Nanobody variants against 3-dehydroquinate dehydratase

A phenylalanine on a loop marks this site on 3-dehydroquinate dehydratase from Syntrophotalea carbinolica, between a strand and a helix bearing nonpolar side chains. All structures and binding outcomes here are computed predictions, not measurements.

Target sequence: MKKVLVLHGINLNMFGKRDPAHYGTTTLKEIDARISEWAAELGFEVECFQTNHEGEMASRIHAAHEENVDAVVINAGAWTHYSYGIADALAILKAPIVEVHMSNIHAREEFRHHSVIAGLAKGQICGFGVDSYHLGLIAASNLIKVEN

Starting nanobody: QLQLVESGGGLVQPGGSLRLSCEASGFTSSNSIDYWYRQAPGKQRELVAFIDNRGRTNYADSVKGRFTISRDNAKNTVYLQMNSLRPEDTAIYYCAKIVFVGGGIDQYWGKGTPVTVSS

Folding the sequences together gives this model.
């Protein structure tokens, strides 16, 4: 069975607890539960991982490379806009990467318009709340099939 | 030139129905996710419905049971049937397409069609 790794970056443990205008009221626990249901429907194994520590995220990505995960869906939170450490870790992966965001980052502050991950990802899906993950998982599922 | 063009919007009374169409031109592959989103003035955009590349459909909770997405690949057209319309459905409706090509993902958006639900 193919495996997809879903990565949640800095501060994303606070979904549902802050800033509902941009991120809604759904908690990360609820998002991960929906991700598990969607993965089962799409026919792949999924693991979700969140940390606020950049080094832990980099190490999880390194492990994903060693595990030969089949695709990565990542919402890097604020790291999206500045963390070359995360970008360099992602560049190690052979698996396709799909970048997702709950909010439409391109309609927010200017600094949010730039993603250091975008050039490494096969595409970016943003601005649809929790459904950004749903669309991202479908895209990842399709990318796995194309590369086979 | 790859294009998505919406049609079928307009003014309708509460409880009424509209059918939106999204005609795609210039696309050579039917391997896509097609979706509708809407945006009312001063509000964030909302994903309304999608149909994936295997024909599976999904709906926002606010429209379940009232809206139906469908796709006619022979006509390169995606539809949104909107029944039992409410004033809160008033928005500009946009179609969009995620296309899987060359091992990547390309996205396209239409220009939108306005829908007003008002007596």
């Amino acid at each position: 069975m193919k495996k997809v790794l879903v990565l949640h970056g800095i501060n994303l443990n606070m979904f549902g607890k802050r800033d509902p205008a941009h991120y809604g009221t759904t908690t990360l626990k609820e998002i991960d539960a929906r991700i598990s249901e969607w993965a089962a429907e799409l026919g792949f194994e999924v693991e979700c991982f969140q940390t606020n520590h950049e080094g832990e995220m980099a190490s999880r990505i390194h492990a994903a490379h060693e595990e030969n995960v089949d695709a990565v869906v990542i919402n890097a939170g604020a790291w999206t806009h500045y963390s070359y450490g995360i970008a360099d870790a992602l560049a190690i992966l052979k698996a396709p990467i799909v970048e997702v965001h709950m909010s439409n980052i391109h309609a927010r502050e200017e600094f949010r318009h730039h993603s250091v991950i975008a050039g490494l990802a096969k595409g970016q899906i943003c601005g649809f709340g929790v459904d950004s993950y749903h669309l991202g998982l479908i895209a990842a599922s399709n990318l796995i099939k194309v590369e086979n | 030139q790859l294009q998505l063009v919406e049609s079928g919007g307009g003014l309708v009374q509460p409880g009424g129905s509209l059918r939106l169409s999204c005609e795609a031109s210039g696309f050579t592959s039917s391997n896509s996710i097609d979706y509708w989103y809407r945006q009312a003035p001063g509000k964030q955009r909302e994903l309304v419905a999608f149909i994936d590349n295997r024909g599976r459909t999904n709906y926002a909770d606010s429209v379940k049971g009232r809206f139906t997405i469908s796709r006619d690949n022979a006509k390169n057209t995606v539809y949104l049937q909107m029944n039992s319309l409410r004033p809160e459905d008033t928005a500009i409706y946009y179609c969009a397409k995620i296309v899987f090509v060359g091992g990547g993902i390309d996205q396209y958006w239409g220009k939108g069609t306005p829908v007003t639900v008002s007596s």

Numbering is sequential along each chain, not by an antibody scheme. Each variant is built on and compared with the template, the best design so far.

Does D52T, in CDR2, make the nanobody a weaker predicted binder? Yes, weaker, so the template stays. Binder D52 rests against target I138, whereas threonine touches target A40 and hydrogen-bonds to E41. The nanobody also sits in a different pose, so the loss may reflect more than one side chain.

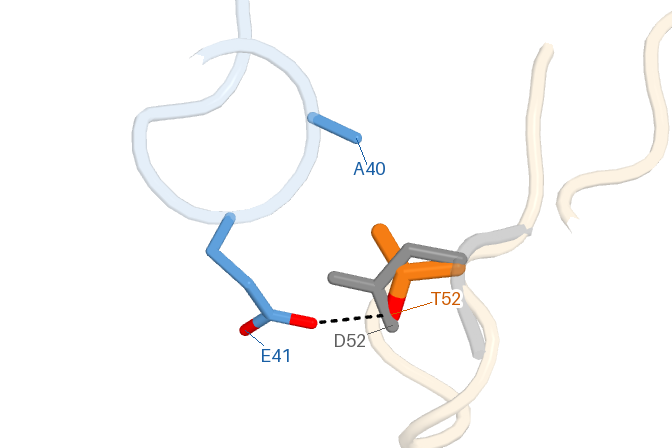
D52T near target A40 and E41, with the old binder laid onto the new pose, the old side chain gray, the new one orange and target residues blue. These views use one predicted model apiece and draw its polar contacts as dashes; the text follows the consensus of the predictions, so the two can differ.

Are G104S and I105F, in CDR3, likely to make the binder stickier? Yes, likely far stickier, and this variant becomes the template. Binder F105 keeps the backbone hydrogen bond to target K122 and the contacts with K122, G123 and L143, while adding V98, I125 and A139. Binder S104 leans on target K122. The larger ring plausibly fills a nonpolar hollow between strand and helix, although this pair alone cannot assign the credit.

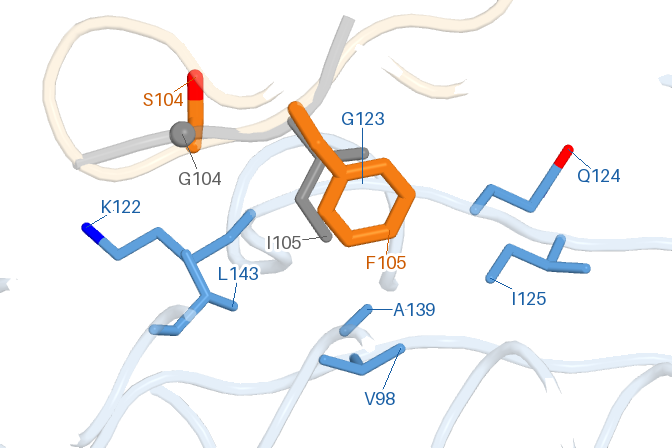
I105F and G104S with target V98, K122, I125, A139 and L143.

Do I33V in CDR1 and I98L in CDR3 raise, lower or preserve predicted binding? They lower it and are dropped. Binder V33 still meets target I138, but binder L98 loses target I125 and only grazes L135. Poorer nonpolar packing may be responsible.

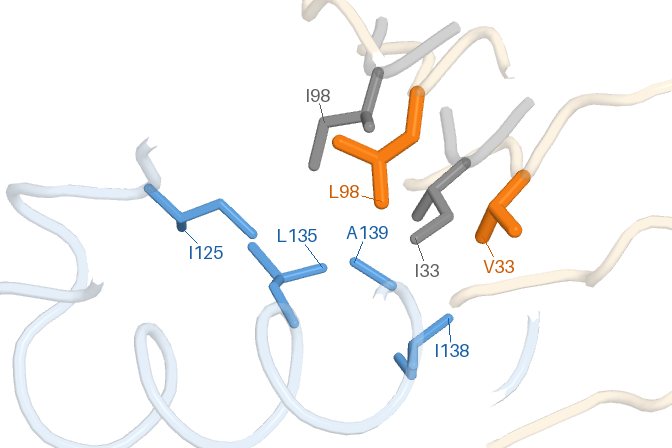
I33V and I98L with target I125, L135, I138 and A139.

Does F105I weaken modelled binding? Yes, so phenylalanine stays. Isoleucine preserves the backbone bond to target K122 but no longer reaches I125 or A139. Because binder S104 remains, this reversal isolates a benefit of the phenylalanine, probably its greater reach.

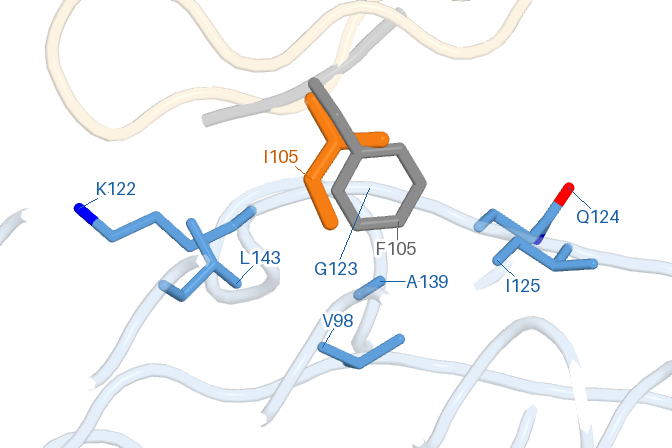
F105I with target V98, K122, I125, A139 and L143.

Are Y35V in CDR1 and N58H in CDR2 likely to make the binder stickier? Yes, likely stickier, and both enter the template. Binder V35 touches target L135 as well as F128, while binder H58 lies against target H134 as asparagine did. Elsewhere, binder N53 and Q107 gain hydrogen bonds and binder R45 loses its contacts, suggesting that the interface settles differently.

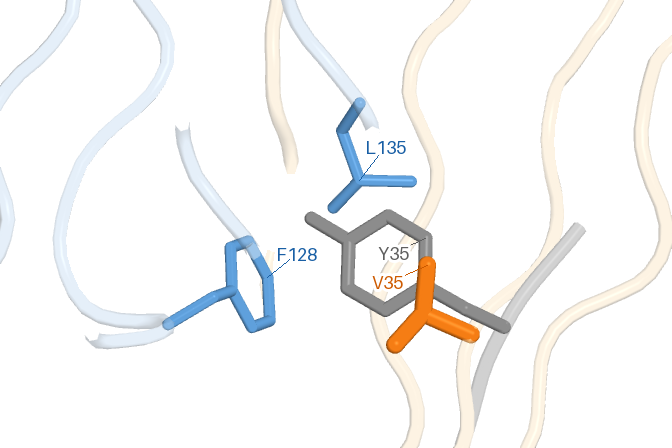
Y35V with target F128 and L135.

Do R56K in CDR2 and I98L raise, lower or preserve computed binding? They lower it slightly, and neither is kept. Binder R56 only brushes target E41 and L42, and lysine finds no lasting partner. Binder L98 holds target I125 but loses L135, which may explain the small cost.

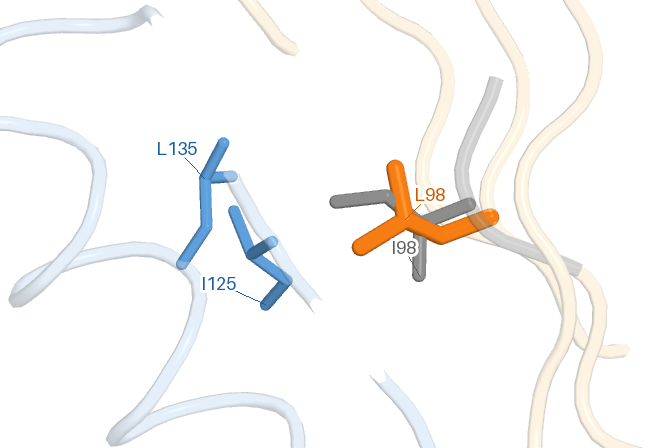
I98L with target I125 and L135.

Do T28I in CDR1 and G103D in CDR3 make a weaker predicted binder? No, binding is about unchanged, and the template stays. Binder position 28 has no stable contact with either side chain. Binder D103 forms a salt bridge with target K122, but such pairs often gain little because water competes for both charges.

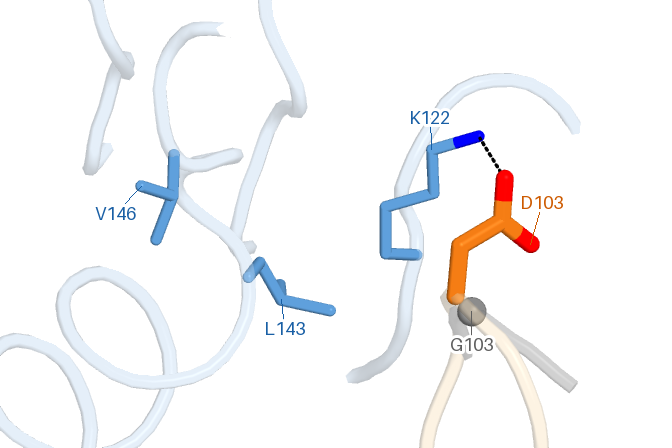
G103D with target K122, L143 and V146.

Is V35Y likely to make the binder stickier? No, likely less sticky, so valine stays. Tyrosine meets target F128 but not L135. Although binder R45 recovers its contacts, binder I98 loses target I125 and L135, and binder D52 loses target I138. This reversal isolates a benefit of valine, perhaps because its small size lets neighbors pack closely.

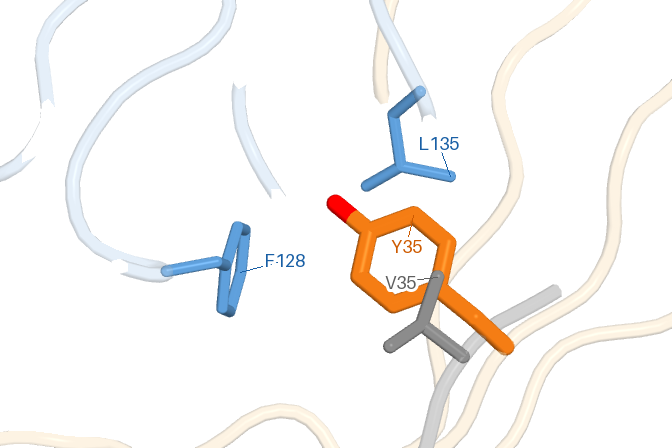
V35Y with target F128 and L135.

Do I33V and R56K raise, lower or preserve predicted binding? They roughly preserve it and are not adopted. Binder V33 retains only glancing contact with target L135 and I138, while binder K56 and R54 form salt bridges with target E41. The losses and gains may cancel.

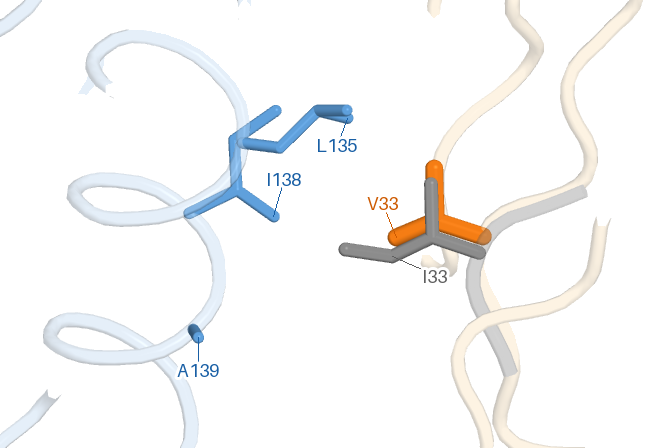
I33V with target L135, I138 and A139.

Do R54E in CDR2 and F100Y in CDR3 weaken modelled binding? Yes, and both are dropped. Binder E54 turns a like-charge encounter with target K145 into a salt bridge, and binder Y100 keeps target A139 and N142. Binder D52 loses target I138, but the contacts do not clearly explain the decline.

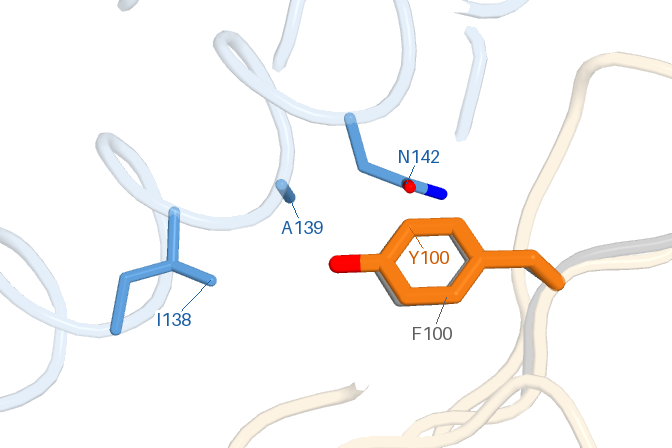
F100Y with target I138, A139 and N142.

Are N31Y in CDR1 and F105Y likely to make the binder stickier? No, likely far less sticky, so the template stays. The variant cannot be placed reliably, leaving its contacts unknown. A hydroxyl may be unwelcome in the nonpolar hollow around binder F105, or a bulky ring may not fit where binder N31 skims target N142.

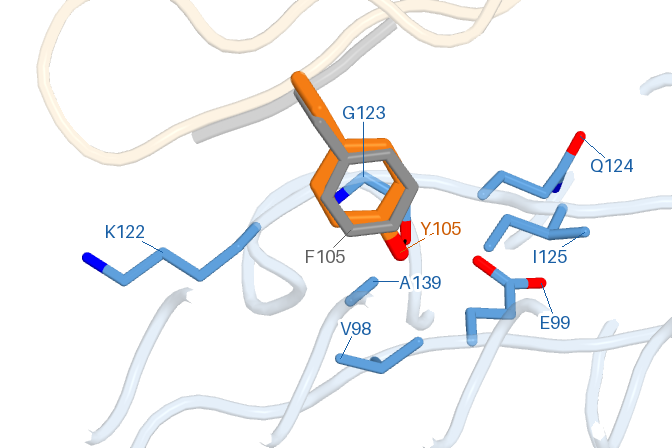
F105Y with target V98, E99, K122, I125 and A139.

Do F105P and Q107E, in CDR3, raise, lower or preserve computed binding? They lower it greatly and are discarded. No dependable pose emerges. Proline lacks both the aromatic ring and a backbone amide hydrogen, which could disrupt pairing with target K122. Glutamate brings a charge where binder Q107 meets target F128 and the C126 backbone, so either replacement could contribute.

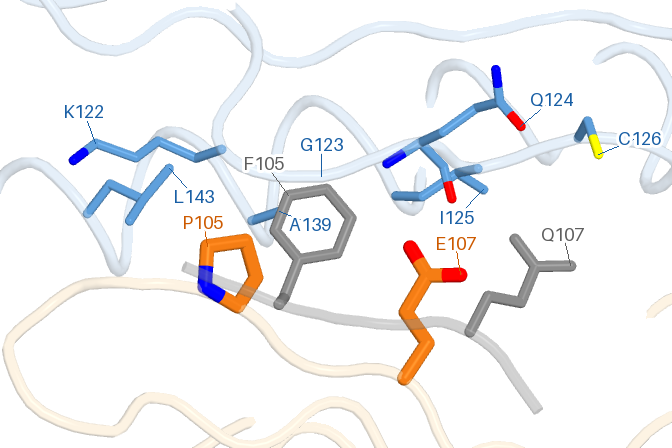
F105P and Q107E with target K122, I125, C126, A139 and L143.

Does S104Y make a weaker predicted binder? No, binding is about unchanged, and serine stays. Both side chains rest on target K122, so the added ring appears to find little else to grip.

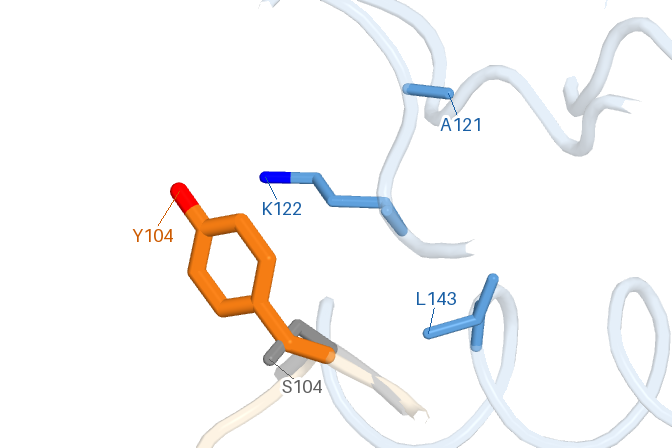
S104Y with target A121, K122 and L143.

Is Q107L likely to make the binder stickier? Yes, likely slightly stickier, and it joins the template. Leucine gives up the hydrogen bond to the target's C126 backbone but stays against F128. A nonpolar neighbor may suit that ring enough to outweigh the lost bond.

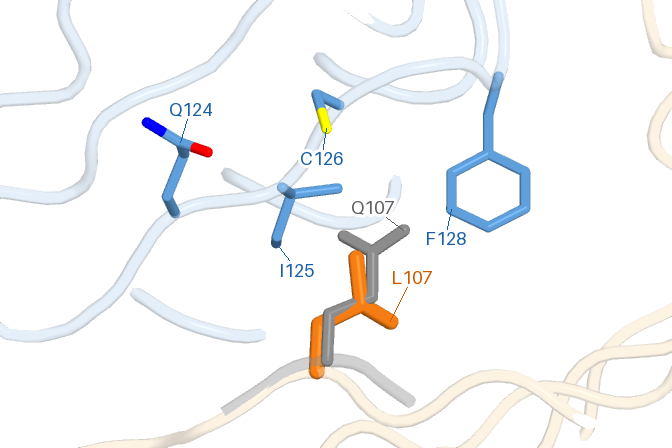
Q107L with target Q124, I125, C126 and F128.

Does S104D raise, lower or preserve modelled binding? It roughly preserves it and is not adopted. Despite its opposite charge, aspartate only grazes target K122, where serine sits more closely. This binder position seems tolerant of both size and charge.

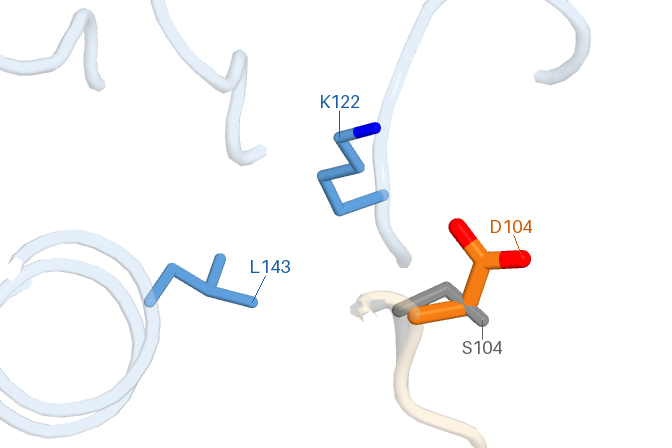
S104D with target K122 and L143.

Do N53L in CDR2 and I98Y weaken predicted binding? Yes, greatly, and both are dropped. The variant has no trustworthy pose. Leucine cannot make the side-chain hydrogen bond that binder N53 offers target N142, and tyrosine may crowd target I125 and L135. These effects cannot be separated here.

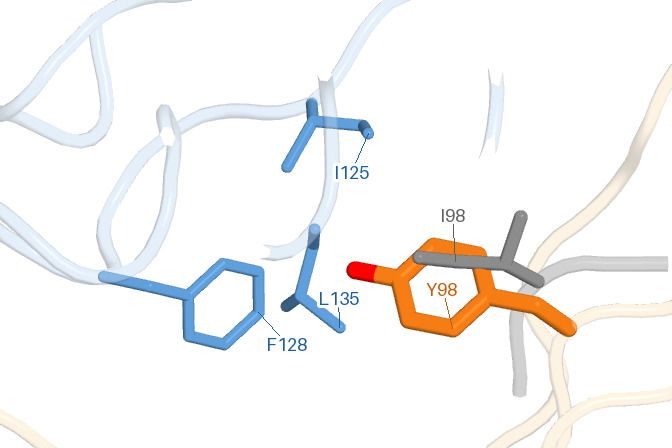
I98Y with target I125, F128 and L135.

Are R54M and I98L likely to make the binder stickier? No, likely unchanged, so the template stays. Methionine removes the like charge near target K145 but also the contact with it, while binder L98 keeps target I125 and loses L135. Relief from repulsion may offset poorer packing.

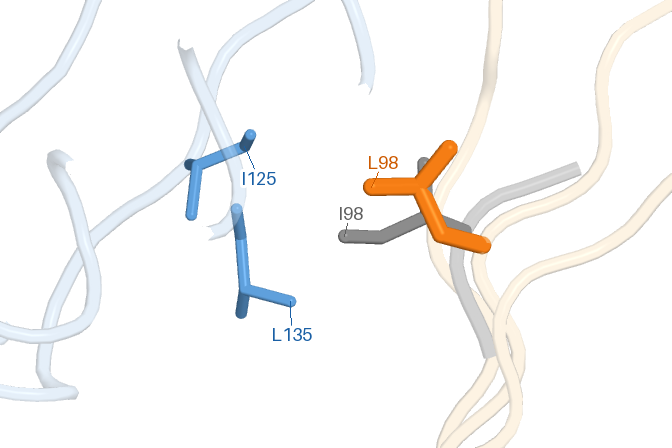
I98L with target I125 and L135.

The best design overall carries Y35V, N58H, G104S, I105F and Q107L. It is predicted to bind far better than the starting nanobody, with a confidently modelled interface.

Final sequence: QLQLVESGGGLVQPGGSLRLSCEASGFTSSNSIDVWYRQAPGKQRELVAFIDNRGRTHYADSVKGRFTISRDNAKNTVYLQMNSLRPEDTAIYYCAKIVFVGGSFDLYWGKGTPVTVSS

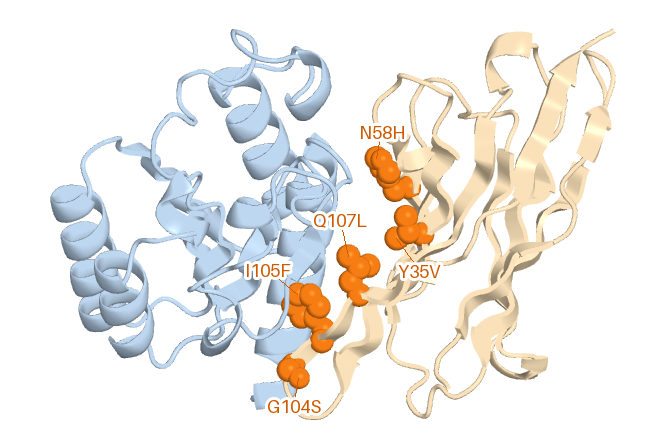
The final complex, with the target pale blue, the binder pale orange and side chains that differ from the start as orange spheres.

The predictions favor closely fitted nonpolar side chains. The clearest preferences are phenylalanine at binder position 105, among target V98, I125, A139 and L143 with its backbone paired to K122, and valine at binder position 35, against target F128 and L135. Binder L107 adds a little beside target F128. Isoleucine looks safest at binder position 98, though it is never replaced alone. Binder Y37, L47 and W109 also cover target F128, and binder F50 lies along the target helix, but these go untested.

The predictions give little reason to add salt bridges or enlarge binder position 104. They disfavor tyrosine at binder position 35, threonine at 52 and isoleucine at 105. On the less certain evidence of paired replacements, they also argue against tyrosine or proline at 105 and tyrosine at 98.